Mutational analysis of a nanobody designed against an acetolactate synthase regulatory subunit

The target was the acetolactate synthase 3 regulatory subunit domain protein from Maricaulaceae.

Target sequence: MTDTIEIAFRPAEGSVLRLIGLVERRGFEVRGLDLPAMRPDADARLKLSVRSREPGRSLETLGAQIARTHGVIGVQTRPAQAIAEGAS

Starting nanobody, numbered sequentially along the chain: QVQLVESGGGLVQAGGSLRLSCAASGFISSNSSSGWYRQAPGKEREFVAAINNFDGITYYADSVKGRFTISRDNAKNTVYLQMNSLKPEDTAVYYCAVANWYLGRGTGRYDYWGQGTQVTVSS

All structures and binding outcomes described here were predicted by computation rather than measured.

The first mutant carried S30G and N31L in CDR1 and Y102L in CDR3, a combination predicted to be strongly deleterious relative to the starting template. In the template, binder Ser30 and Asn31 hydrogen-bonded to target Glu60, and Asn31 also to Thr77. Binder Tyr102 lay against target Ala64 and Ala67, hydrogen-bonded to Arg68 and paired with the backbone of Val75. None of the new side chains could form hydrogen bonds, but no reliable complex emerged to show which loss mattered.

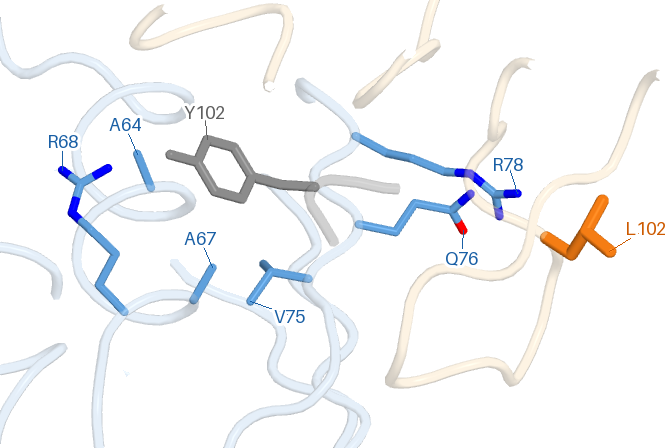
Y102L laid onto the template pose near target Ala64, Ala67, Arg68 and Val75, with the old side chain gray, the new one orange and target residues blue. Each close-up shows one of several predicted models, with close polar atoms joined by dashes; the text goes by what most predictions agree on, which may be fewer bonds.

W101I with Y102W was also predicted to be strongly deleterious. Binder Trp101 had covered target Glu6, Arg45, Gly74, Val75 and Gln76, all in strands. The mutant could not be placed with confidence. Isoleucine may have been too small for that surface, or tryptophan too bulky for the site of Tyr102.

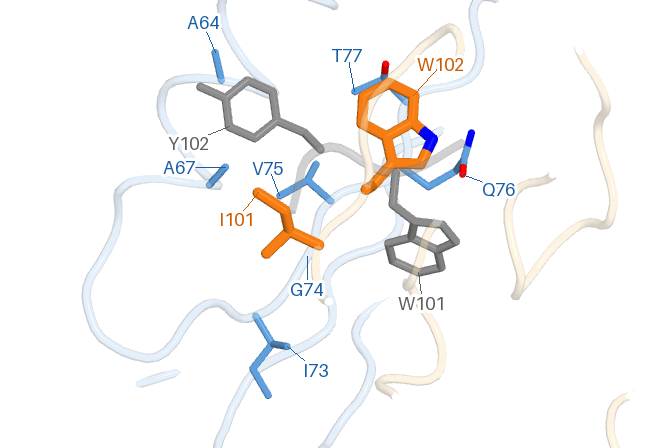
W101I and Y102W with target Ala64, Ala67 and Ile73 to Thr77.

F54K, in CDR2, was predicted to be strongly deleterious on its own. Binder Phe54 had rested on Glu60, Thr61 and Ala64 of a target helix, and lysine left the binding mode unresolved. Despite the nearby glutamate, this patch apparently suited a flat, nonpolar ring better than a flexible cation.

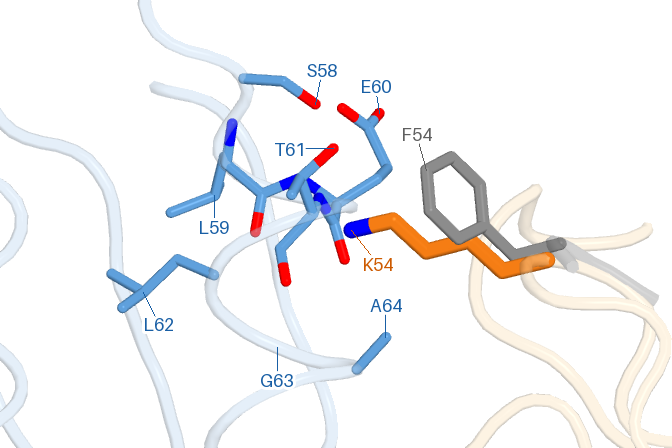
F54K laid onto the template pose beside target Glu60, Thr61 and Ala64.

For S30P with D55E, the prediction was strongly deleterious. In the template, binder Ser30 bonded to target Glu60 and binder Asp55 formed a salt bridge with target Arg68, whereas the mutant had no dependable placement. Proline removed a hydroxyl and constrained the loop, and glutamate lengthened the acidic side chain, so either could have been responsible.

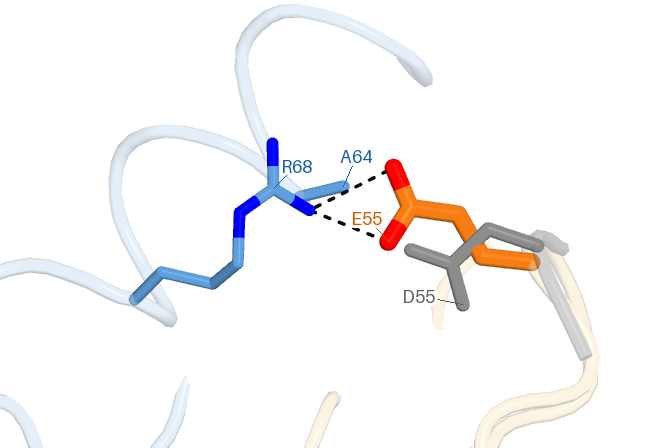
D55E with target Ala64 and Arg68.

Together, S30Q, D55S and N100S were predicted to be strongly deleterious, and the docking became uncertain. Serine at binder position 55 could not keep the salt bridge to target Arg68. Binder Asn100 had bonded to target Gln76 through its backbone, which serine could in principle preserve. The three effects could not be separated.

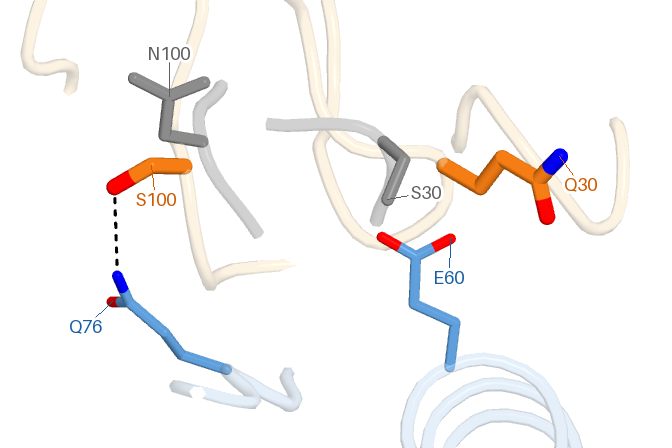
S30Q and N100S with target Glu60 and Gln76.

The CDR3 mutation L103F was predicted to be strongly beneficial, and this mutant became the template. Binder Leu103 had only grazed target Ile73 and Gly74, whereas Phe103 packed against Gly74. Glycine leaves a strand's backbone exposed, and a flat ring plausibly covered it better than a branched side chain. The gain came despite the loss of a backbone hydrogen bond between binder Gly104 and target Ile73.

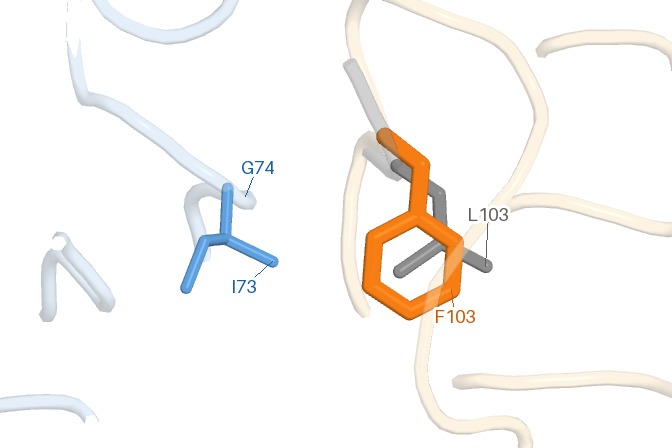
L103F with target Ile73 and Gly74.

Combining F54N with G104D was predicted to be strongly deleterious and yielded no well-defined complex. Binder Phe54 had contacted target Glu60 and Thr61, while binder Gly104 lay at the edge of contact with Ala67, Arg68 and Ile73. The result agreed with a need for the ring at position 54, although a charge at 104 may also have contributed.

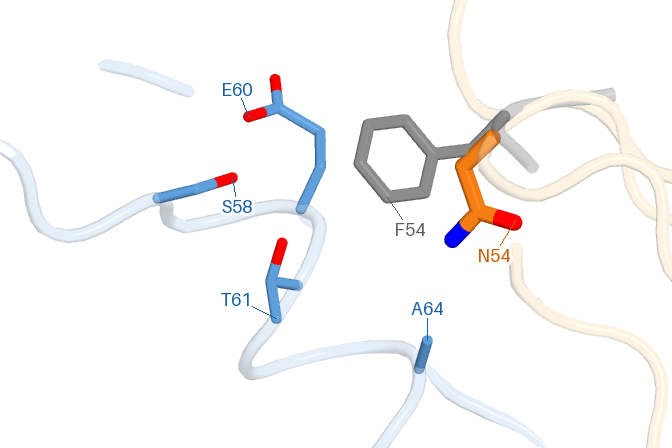
F54N laid onto the template pose near target Ser58, Glu60, Thr61 and Ala64.

I57Y, in CDR2, was predicted to be deleterious. Binder Ile57 had brushed target Arg68, but the tyrosine found no stable partner and the nanobody shifted. Binder Trp101 left target Glu6 and Ala8, gaining contact with Pro79 and a backbone bond to Thr77. Binder Asn31 lost its bond to Thr77, while binder Phe54 gained target Ala64. The new contacts apparently did not compensate for those lost.

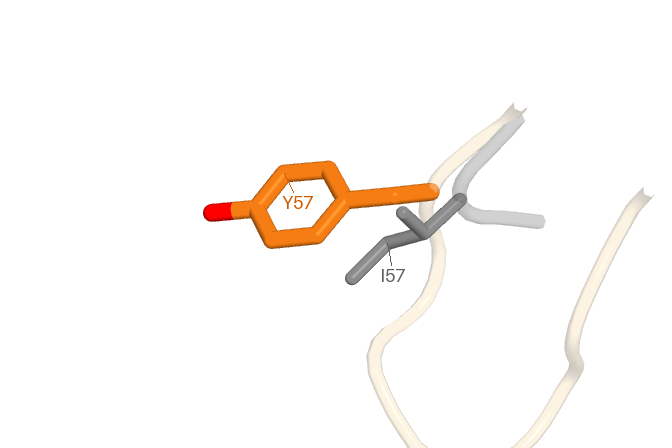
I57Y, with the previous binder laid onto the mutant pose.

A mutant bearing N31E, N100D and G104S had a strongly deleterious predicted effect. Binder Ser104 added hydrogen bonds to the backbone of target Ala67, Val72 and Ile73, and binder Asp100 kept the bond to Gln76. However, binder Glu31 held only target Thr77 and lost Glu60, possibly through repulsion between the acids. Binder Asp55 and Tyr102 also lost their bonds to target Arg68. Extra hydrogen bonds at one site thus did not ensure a better design.

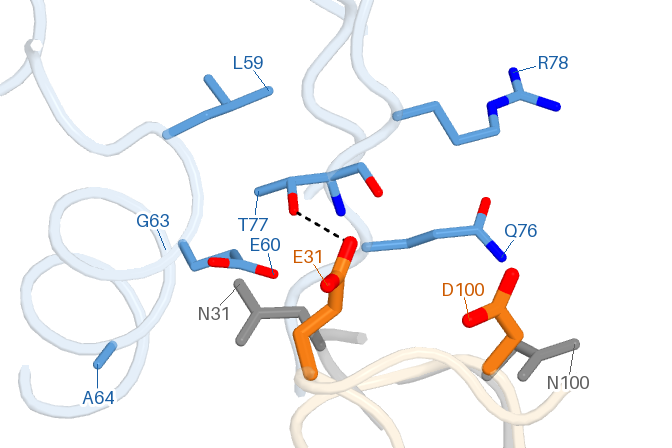
N31E and N100D with target Glu60, Gln76, Thr77 and Arg78.

N100D, G104P and R109W were jointly predicted to be beneficial, and all three entered the template. Binder Asp100 added a salt bridge to target Arg78, and binder Pro104 settled against Ala67 and Ile73. Binder Arg109 had sat near the like charge of target Arg45, whereas Trp109 covered target Ala8, Ile73 and Gly74. Better charge matching and more nonpolar contact probably outweighed two losses, the bridge from binder Asp55 to target Arg68 and the contact of binder Trp101 with Ala8. No single mutation could be credited.

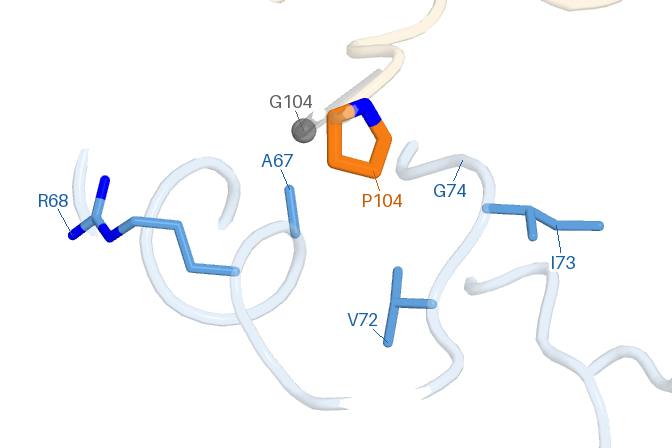
G104P with target Ala67, Arg68, Val72, Ile73 and Gly74.

The prediction for F103Y was deleterious. In this template binder Phe103 made only slight contact with target Ile73 and Gly74. Tyr103 sat more closely on Gly74, but binder Trp109 lost its own contact there. The two rings may have competed for that surface, or the added hydroxyl may have been poorly accommodated.

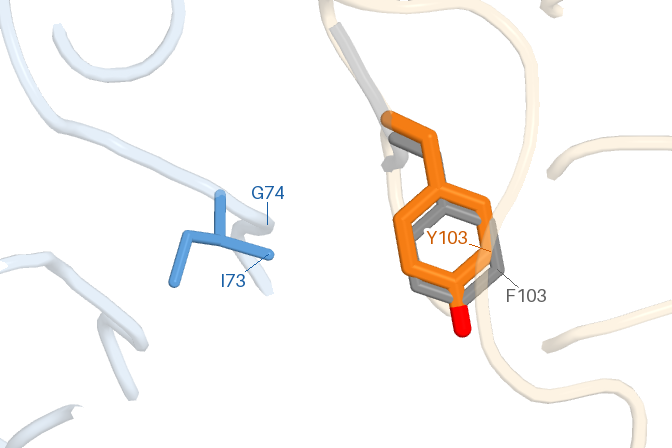
F103Y with target Ile73 and Gly74.

W101F was predicted to be strongly deleterious. Binder Phe101 retained target Glu6, Gly74, Val75 and Gln76 but no longer reached Arg45, and binder Trp109 lost Gly74. An aromatic ring alone therefore seemed insufficient. The larger indole, which generally interacts well with arginine, was probably needed to span these strands.

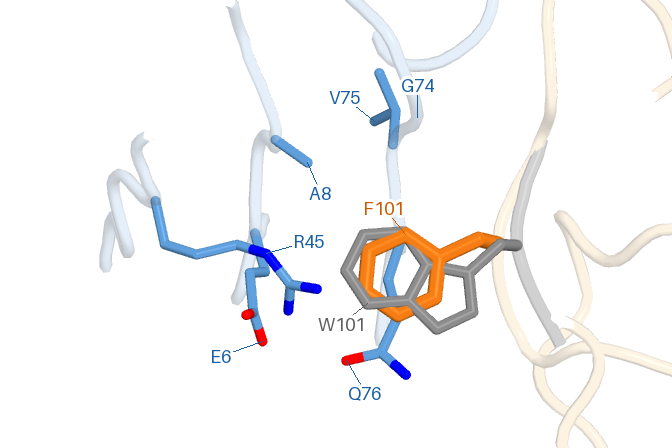
W101F with target Glu6, Ala8, Arg45 and Gly74 to Gln76.

Introducing F54Q, D100E and P104R was predicted to be strongly deleterious, with no trustworthy model of the complex. The binder gave up both the ring that lay on target Glu60, Thr61 and Ala64 and the proline against Ala67 and Ile73. Its new arginine may also have been repelled by target Arg68, and the longer acid may have fitted target Arg78 less well.

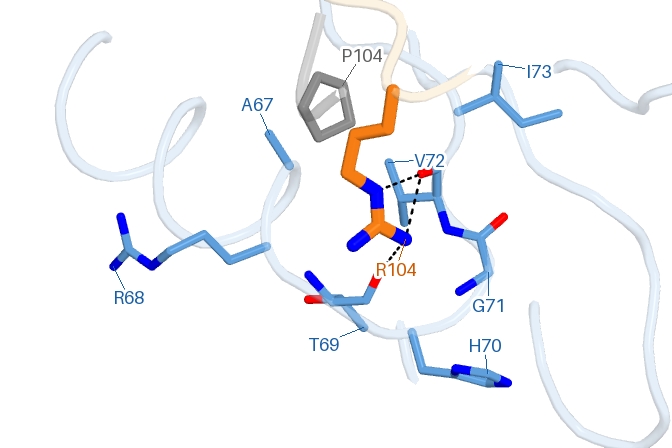
P104R with target Ala67 to Ile73.

The pair S30R and D55I had a deleterious predicted effect. Binder Arg30 lost the serine's hydrogen bond to target Glu60 and scarcely met that residue, despite their opposite charges. Binder Ile55 packed against target Ala64, which Asp55 had only skimmed, while binder Phe54 lost Thr61 and Ala64. The isoleucine may have gained its contact at its neighbor's expense.

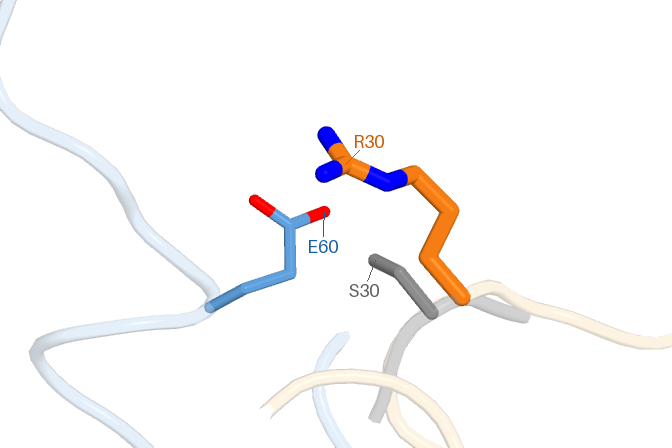
S30R with target Glu60.

The charge reversal D100K was predicted to be deleterious. Binder Lys100 kept the backbone bond to target Gln76 but lost the salt bridge to Arg78, and binder Trp109 lost contact with target Gly74. This suggested that aspartate suited the neighborhood of the target arginine better than a second positive charge.

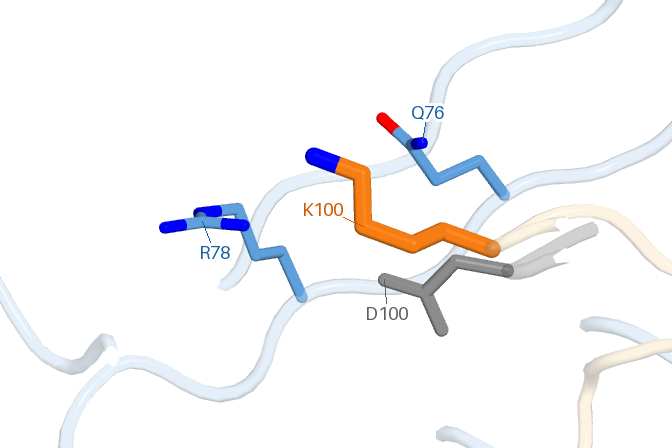
D100K with target Gln76 and Arg78.

For F27M, D55S and W101D together, the prediction was strongly deleterious, and the mutant's position on the target was indeterminate. Binder Phe27 had made no persistent contact, and binder Asp55 only a marginal one with target Ala64. Replacing the broad ring of binder Trp101 with a small acid beside target Glu6 was the likeliest cause, although it was not tested alone.

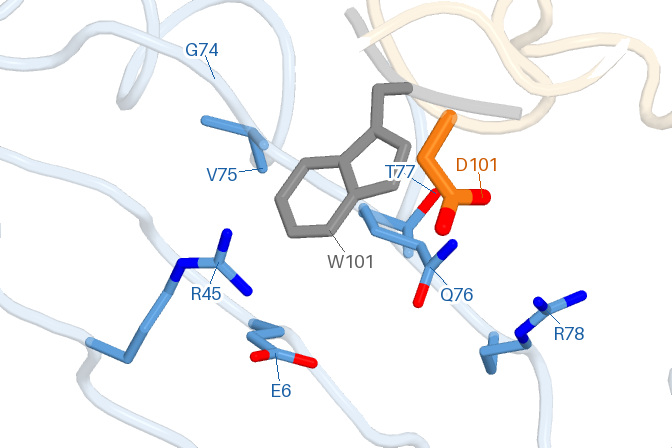
W101D laid onto the template pose near target Glu6, Arg45 and Gly74 to Arg78.

S30A with I57Y was predicted to be beneficial, and both were retained. Binder Ala30 packed against target Glu60 in place of the serine's hydrogen bond. Binder Tyr57 lay against target Arg68, a favorable type of partner for an aromatic ring, where Ile57 had made no lasting contact. Since I57Y alone had been deleterious in an earlier template, its effect may have depended on Ala30 or the intervening CDR3 mutations, or the gain may have come from S30A.

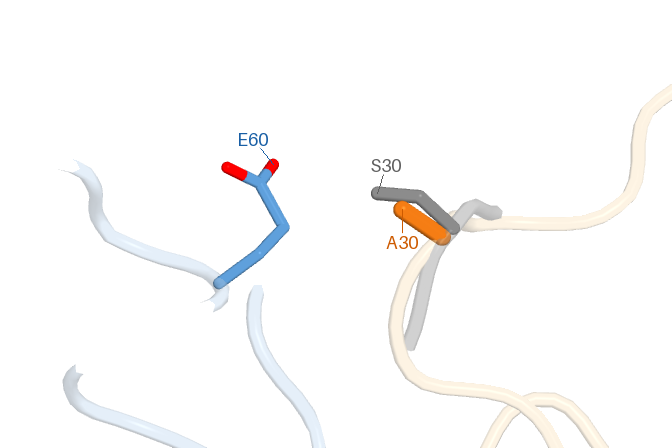
S30A with target Glu60.

This last mutant was the best design overall. Its mutations, S30A, I57Y, N100D, L103F, G104P and R109W, were together predicted to be strongly beneficial relative to the start, and its interface was modelled with confidence. In that model binder Asp55 again formed a salt bridge with target Arg68, while binder Asp100 showed only its backbone bond to Gln76.

Final nanobody: QVQLVESGGGLVQAGGSLRLSCAASGFISANSSSGWYRQAPGKEREFVAAINNFDGYTYYADSVKGRFTISRDNAKNTVYLQMNSLKPEDTAVYYCAVADWYFPRGTGWYDYWGQGTQVTVSS

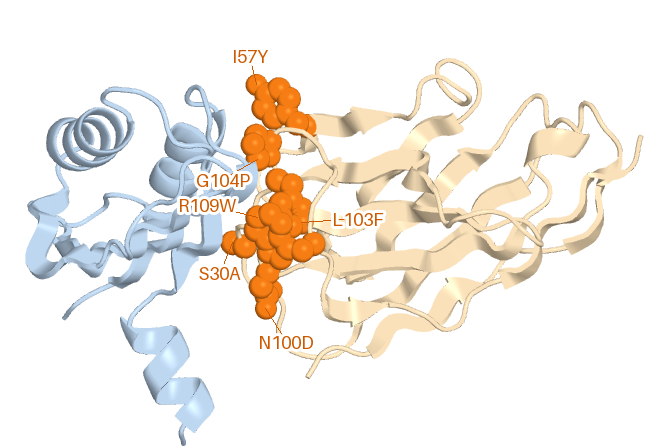
The final complex, with the target pale blue, the binder pale orange and side chains that differ from the start as orange spheres.

Overall, the predictions favored a binder that laid aromatic rings on both the strands and the helix of the target. Single mutations supported tryptophan at binder position 101 across the strands, phenylalanine at 54 on the helix, and phenylalanine over leucine or tyrosine at 103. Combined mutations gave less direct support to binder Asn31 for hydrogen bonds to target Glu60 and Thr77, to binder Asp55, Tyr57 and Tyr102 around target Arg68, and to binder Pro104 and Trp109 for nonpolar contact with target Ile73. Alanine was favored at binder position 30 and aspartate at 100. The predictions disfavored a smaller side chain at 101, a polar or charged one at 54 and lysine at 100, as well as every combination that replaced binder Asn31 or Tyr102 or put a charge at 104.